# Tuning a minibinder against an Acinetobacter LprI family protein

The starting design is a 63-residue minibinder that lays its second and third helices and its C-terminal loop against a helical surface of the target, an Acinetobacter protein of the LprI lysozyme inhibitor family.

Target: MKNILLILLGLLSSFSAYAQCQTGNVYTDIACYEKKLKEDKQELNKIYNGFYASLDEEGKTTLNESQKAWIVYREKECNGLMAYFAPESQGGGPYLMTLSCTVTKTAERIKELKGYLE

Starting binder: MDKLKELLLKYLNDEIDDETFQDNIEPAYVEEVDRNGKLSEETEKLYKEAMKKAEKKGKPFAV

The predicted pose of the binder on its target:
């Protein structure tokens, strides 16, 4: 019973982080991911600002250059490469794919920057 | 059209708030780099000025 509860908590955490926007309705899922992206961008800015403030001038420059390169990478990956391989389908399906890519990459970047602060 | 330069000028002149600036700086930066490979000397100068303004306000931005 205790081990089953721990497994369920772990699954719910993973499920909550990603699957809560996968309802099967494209426009509902798009709205969900757009909200998540806005929240994650706010979190990323908060983490970035804290990290930036902790660095000397050289560190600030390096962090800013890293972040600028990452933003270009994310856009080219999600709205370039991913979009090229997206199925040619009607409606919002291709946008849902590129949007979820953007959300995923942004969450990964938050984790990366937090790693420097640990 | 150099949307990044226009955005930077509006921010420096207090014509837009911090949230509006931060919401639009990423796509404007990507568009400018895609079009020209790098920022012009003038736009780079405005970018650095905007960074200093944002840092003084305690709200530095990446792009």
């Amino acid at each position: 019973m205790k081990n089953i509860l721990l497994i369920l908590l772990g699954l719910l955490s993973s499920f909550s982080a990603y699957a809560q926007c996968q309802t099967g309705n494209v426009y509902t899922d798009i709205a969900c991911y757009e909200k998540k992206l806005k929240e994650d961008k706010q979190e990323l800015n908060k983490i970035y600002n804290g990290f930036y403030a902790s660095l000397d001038e050289e560190g600030k420059t390096t962090l800013n250059e890293s972040q600028k390169a990452w933003i270009v990478y994310r856009e080219k990956e999600c709205n370039g490469l991913m979009a090229y391989f997206a199925p040619e389908s009607q409606g919002g399906g291709p946008y849902l794919m590129t949007l979820s890519c953007t959300v995923t990459k942004t969450a990964e970047r938050i984790k990366e920057l937090k790693g420097y602060l640990e | 059209m150099d949307k990044l330069k226009e955005l930077l000028l509006k921010y420096l002149n207090d014509e837009i708030d911090d949230e509006t600036f931060q919401d639009n700086i990423e796509p404007a930066y990507v568009e400018e780099v895609d079009r020209n490979g790098k920022l012009s000397e003038e736009t780079e100068k405005l970018y650095k000025e905007a960074m200093k303004k944002a840092e003084k306000k305690g709200k530095p931005f990446a792009v």

On the binder's helix 2, Glu26 forms salt bridges with target Lys41 and Arg74, while Tyr29 and Val30 cover target Lys68, Val72 and Glu75. From helix 3, Tyr47 hydrogen-bonds to target Asn64. The loop, from Pro60 to Val63, runs past target Asn49, Tyr48 and Ile71.

All structures here are models, and every effect on binding is a prediction drawn from them. Each trial modifies the incumbent, the best design so far.

## Trial 1

The replacement p.Lys59Val, in the binder's C-terminal loop, has a neutral predicted influence on binding. The lysine has no stable partner and the valine only grazes target Asn49, so little seems at stake. Binder Glu44 gains a salt bridge to target Lys68, but the starting design remains the incumbent.

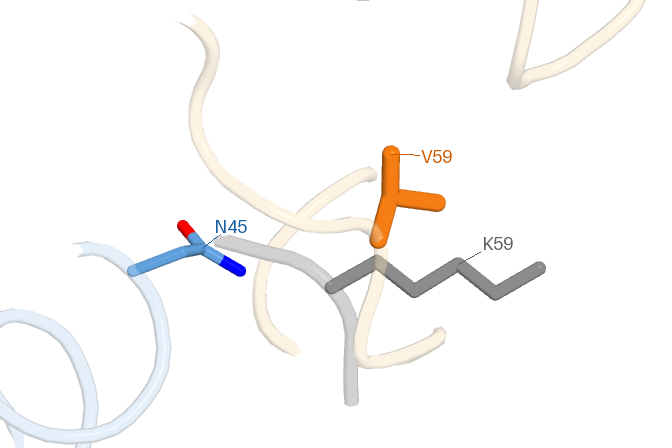
Close-up of p.Lys59Val near target Asn45, with the old binder laid onto the new pose, the old side chain gray, the new one orange and target residues blue. In every panel, a dashed line is a polar contact in that particular model; only those that persist from model to model count as bonds in the text.

## Trial 2

With p.Tyr47Leu and p.Lys59Val in place, the target is predicted to be engaged better than by the incumbent. Leu47 gives up the tyrosine's hydrogen bond to target Asn64 and merely brushes target Lys68. Asn64 now bonds to the backbone of binder Val63, and binder Glu44 again reaches Lys68. Since Val59 alone is neutral, the leucine probably makes the difference, perhaps by leaving room for the loop. Both replacements are carried forward.

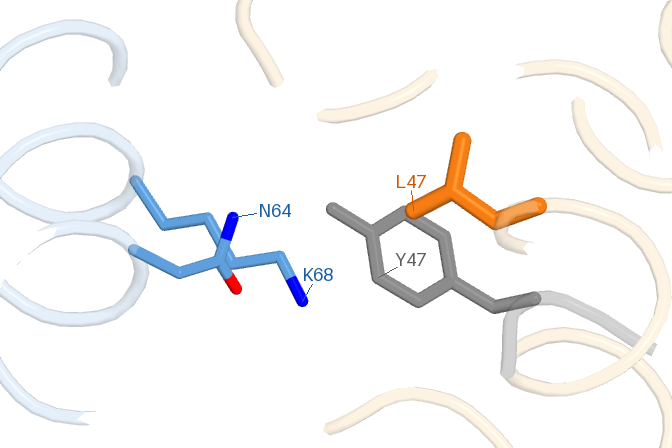
Close-up of p.Tyr47Leu with target Asn64 and Lys68.

## Trial 3

With p.Glu44Arg and p.Leu47Tyr, both in helix 3, the modeled association seems to deteriorate sharply. No reliable pose emerges, so the new contacts are unknown. Restoring tyrosine presumably undoes the previous gain, and arginine puts a positive charge where glutamate pairs with target Lys68, which plausibly adds repulsion. Neither is kept.

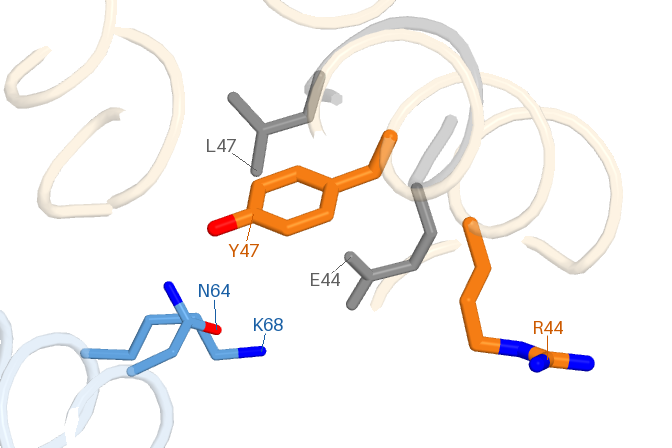
Close-up of p.Leu47Tyr and p.Glu44Arg with target Asn64 and Lys68.

## Trial 4

The predicted interaction between the target and the p.Val30Leu, p.Pro60Ala variant suffers. Leu30 meets the same target residues as valine: Ile71, Val72 and Glu75. In the loop, Ala60 shifts a backbone hydrogen bond from target Asn45 to Asn49 and reaches Tyr52. Losing the rigid proline may let the loop slide, though the two effects cannot be separated. The incumbent stays.

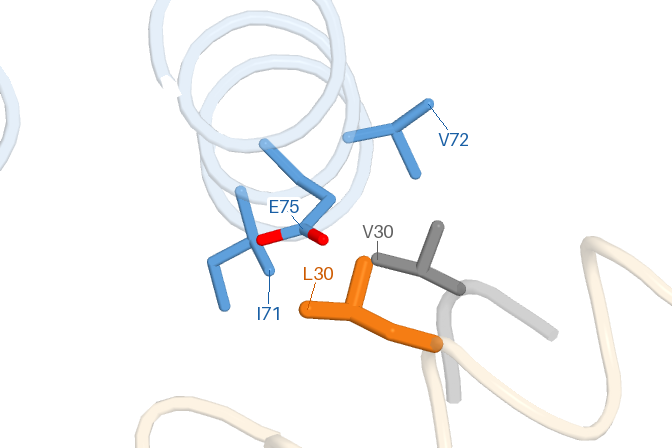
Close-up of p.Val30Leu with target Ile71, Val72 and Glu75.

## Trial 5

In helix 2, p.Glu26Ile strongly disfavors predicted binding and is dropped. The glutamate lies against target Ile71 and pairs with target Lys41 and Arg74; with isoleucine, the binder cannot be placed with confidence. Those salt bridges apparently matter much more than any relief from the like charge of nearby target Glu75.

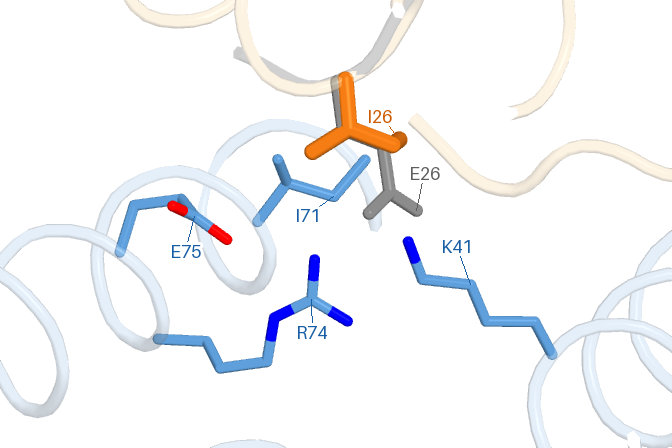
Close-up of p.Glu26Ile, laid onto the earlier design's pose, with target Lys41, Ile71, Arg74 and Glu75.

## Trial 6

With p.Val63Met at the C-terminus, the binder is expected to engage the target better than the incumbent does. Methionine keeps the backbone hydrogen bond to target Asn64 and the contact with Ile71, and extends to Lys68. Binder Tyr29 also gains contact with target Val72. The longer, flexible side chain probably covers this greasy patch more fully. Met63 is carried forward.

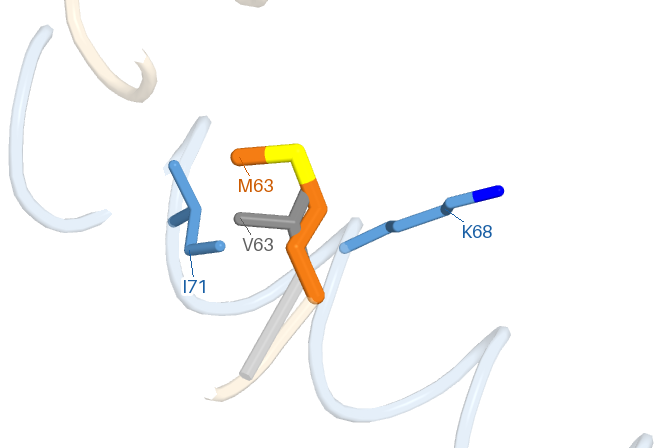
Close-up of p.Val63Met with target Lys68 and Ile71.

## Trial 7

With p.Ala28Leu and p.Val30Leu, the computed association seems to deteriorate badly. Position 28 has no lasting target contact either way, and position 30 keeps its partners. Yet the loop loses its hold on target Asn49 and Asn64, while helix 3 gains contacts with target Tyr52, Lys60 and Asn64. Extra bulk at 28 might disturb the binder's own packing, but the local contacts do not explain the shift. The pair is discarded.

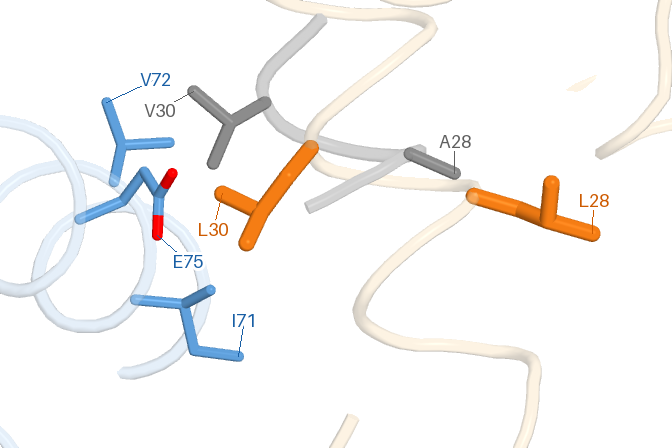
Close-up of p.Val30Leu and p.Ala28Leu with target Ile71, Val72 and Glu75.

## Trial 8

The modeled interaction suffers in the variant carrying p.Glu26Asp and p.Glu44Gln. Asp26 retains the salt bridge to target Arg74 but now touches the like-charged target Glu75. Uncharged Gln44 loses the salt bridge to target Lys68, and binder Tyr29 leaves target Val72. Either replacement could contribute, and neither is kept.

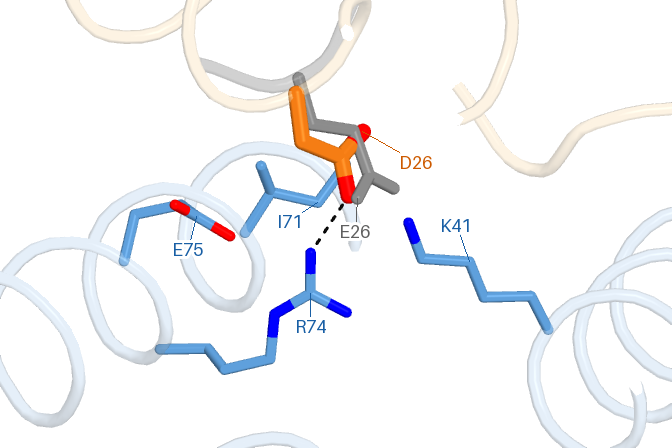
Close-up of p.Glu26Asp with target Lys41, Ile71, Arg74 and Glu75.

## Trial 9

Together, p.Tyr29Thr and p.Ala62Asn disfavor predicted binding. Threonine loses the ring's contacts with target Lys68 and Val72. In the loop, Asn62 stays against target Tyr48, reaches Leu44 and adds hydrogen bonds to Asn45 and Gln67. These may not repay the lost aromatic surface, or the asparagine may itself fit poorly. The incumbent is unchanged.

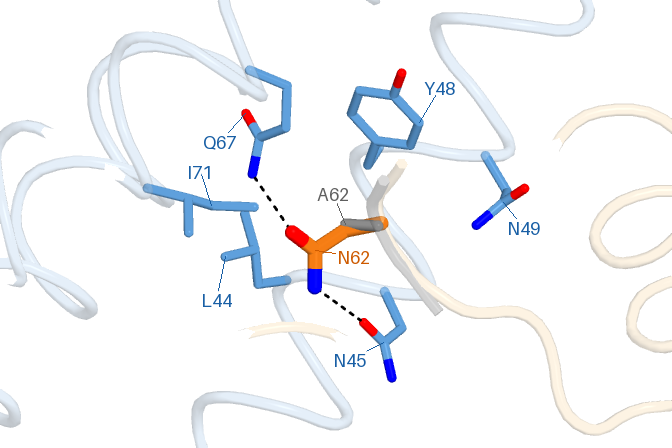
Close-up of p.Ala62Asn with target Leu44, Asn45, Tyr48 and Gln67.

## Trial 10

With p.Glu26Asp alone, the target is predicted to be engaged about as well as by the incumbent. Aspartate preserves the contacts with target Ile71 and Arg74, and binder Asp23 picks up target Lys41. Charge thus seems more important than length here, which points to Gln44 as the likelier liability in trial 8. Glu26 stays.

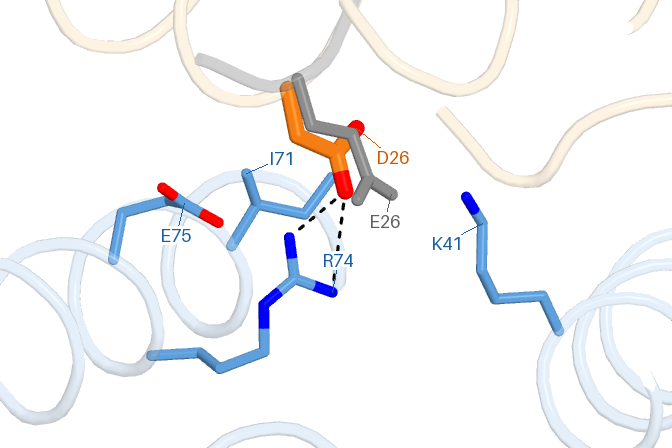
Close-up of p.Glu26Asp with target Lys41, Ile71, Arg74 and Glu75.

## Trial 11

With p.Tyr29Trp and p.Phe61Met, the modeled association seems to deteriorate. Met61 keeps the backbone hydrogen bond to target Asn49. Trp29 adds target Ile71 to the tyrosine's partners, but binder Glu44 and Met63 both lose target Lys68. The larger ring may crowd that lysine, although Met61 could share responsibility. Both are set aside.

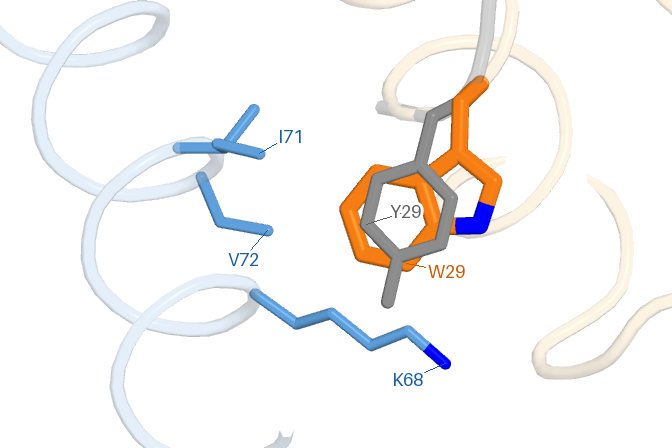
Close-up of p.Tyr29Trp with target Lys68, Ile71 and Val72.

## Trial 12

The predicted interaction suffers severely in the p.Gln22Leu, p.Ala62Leu variant. Position 22, in helix 2, trades a hydrogen bond to target Asn45 for a glancing contact with Lys41. Leu62 loses the alanine's backbone bond to Asn45 and its contact with target Gln67, and binder residues 60 and 61 lose their grip on target Asn49. Bulk at 62 may displace the loop, but the lost glutamine could also matter. Neither is kept.

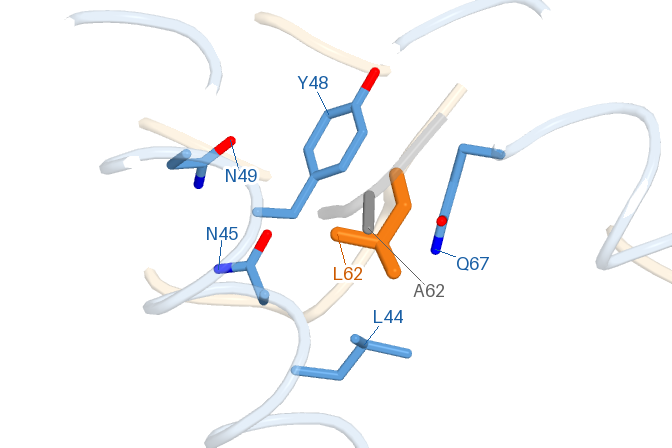
Close-up of p.Ala62Leu with target Leu44, Asn45, Tyr48, Asn49 and Gln67.

## Trial 13

The helix 2 replacements p.Asp18Ala and p.Val30Leu together favor predicted binding. Position 18 makes no persistent target contact, and Leu30 again covers target Ile71, Val72 and Glu75. The gains lie elsewhere: binder Tyr29 reaches target Ile71 and hydrogen-bonds to the Lys68 backbone, and binder Met51 meets target Tyr48. Leu30 also appears in two poorer variants, so its effect may depend on its company, and neither replacement can take sole credit. Both are carried forward.

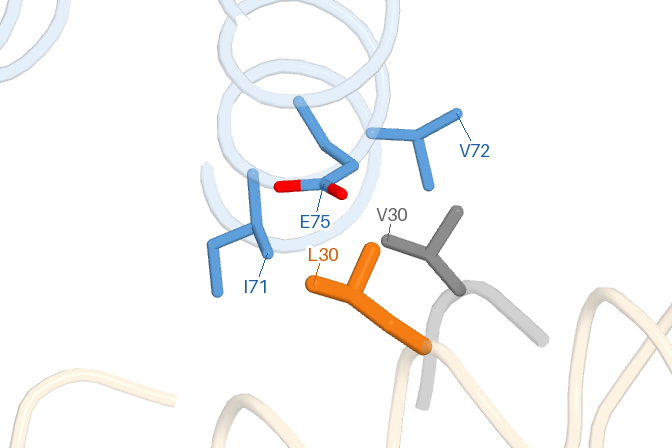
Close-up of p.Val30Leu with target Ile71, Val72 and Glu75.

## Trial 14

With p.Pro60Leu in the loop, the target is predicted to be engaged far worse than by the incumbent. Proline nestles against target Asn45, Lys46 and Asn49, whereas leucine shifts toward Tyr52 and bonds to Asn49 through its backbone. Farther away, binder Glu19 loses target Lys38, and binder Tyr29 loses target Val72 and its hydrogen bond to Lys68. The proline ring probably fixes a loop shape that helps seat the whole binder, and it stays.

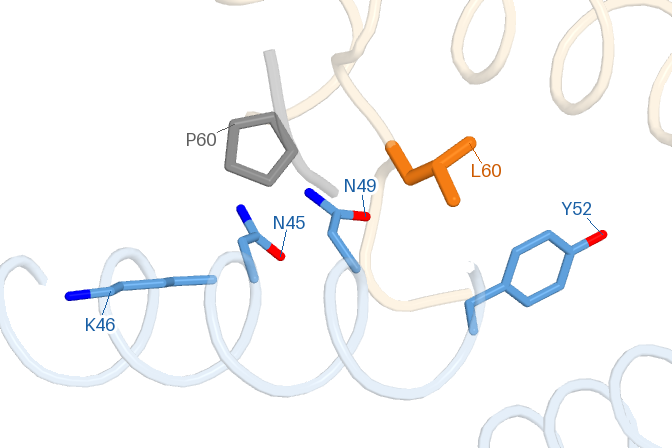
Close-up of p.Pro60Leu with target Asn45, Lys46, Asn49 and Tyr52.

## Trial 15

With p.Asp23Ser and p.Phe61Leu, the computed association seems to deteriorate greatly. Ser23 loses the salt bridge to target Lys38, and binder Glu19 loses that partner too. Leu61, like phenylalanine, only skims the target, yet binder Ala62 and Met63 lose contacts with target Gln67 and Lys68, respectively. Lost charge pairing and a less supported loop are both plausible causes. The incumbent stays.

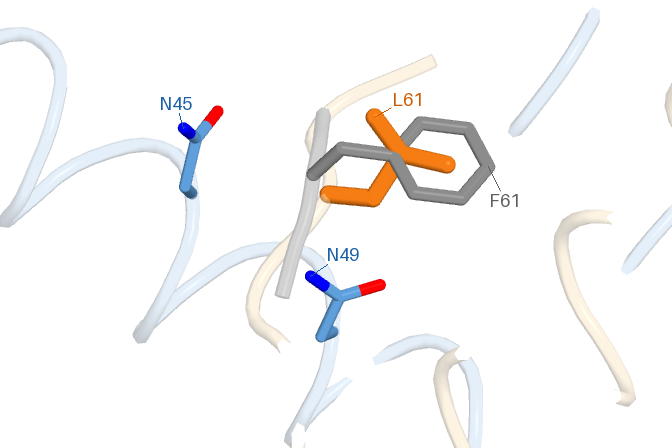
Close-up of p.Phe61Leu with target Asn45 and Asn49.

## Trial 16

The predicted interaction suffers heavily when the binder carries p.Lys38Glu and p.Pro60Ala. Binder position 38, in a connecting loop, has no regular target contact with either charge. Ala60 retains target Asn49 but loses Asn45 and Lys46. Binder Glu19 and Tyr29 also lose their polar bonds, and new salt bridges elsewhere do not compensate. This fits the other proline replacements, although Glu38 is untested alone. Neither is kept.

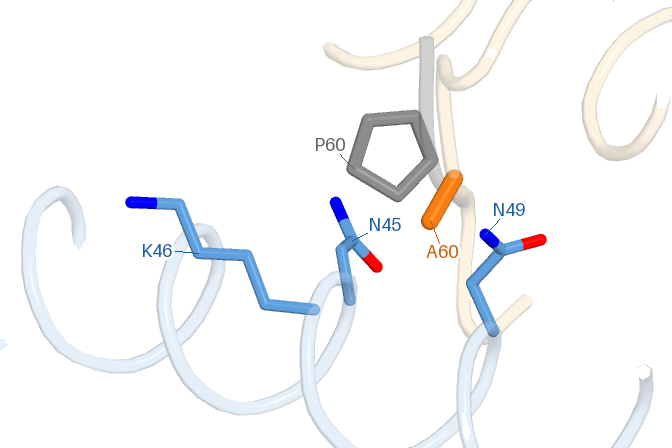
Close-up of p.Pro60Ala with target Asn45, Lys46 and Asn49.

## What the target wants

The best design comes from trial 13 and carries p.Asp18Ala, p.Val30Leu, p.Tyr47Leu, p.Lys59Val and p.Val63Met. It is predicted to bind far better than the starting design, with a confidently modeled interface.

Final binder: MDKLKELLLKYLNDEIDAETFQDNIEPAYLEEVDRNGKLSEETEKLLKEAMKKAEKKGVPFAM

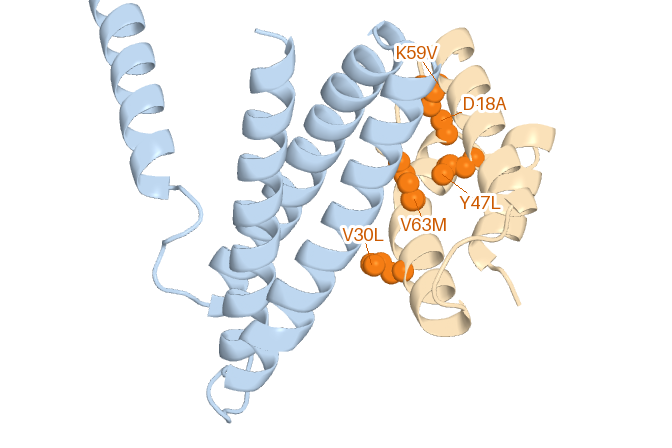
The final complex, with the target pale blue, the binder pale orange and side chains that differ from the start as orange spheres.

The predictions favor acidic binder residues facing the target's positive charges. The clearest case is glutamate or aspartate at 26, against target Arg74. Glu44 opposite target Lys68, and Glu19 and Asp23 opposite target Lys38, also appear worth keeping.

They also favor hydrophobic cover over target Lys68, Ile71 and Val72, supplied by binder Tyr29, Leu30 and Met63, with leucine rather than tyrosine at 47. Near target Asn45, Tyr48 and Asn49, the preferred arrangement is a rigid Pro60 and a small Ala62, with binder Met51 alongside and the loop's backbone bonded to target Asn45, Asn64 and Gln67.

Above all, the models argue against removing the charge at 26 or the proline at 60. On weaker evidence from paired replacements, they also discourage losing the acids at 23 and 44, enlarging residues 28 or 62, and exchanging Tyr29 or Phe61.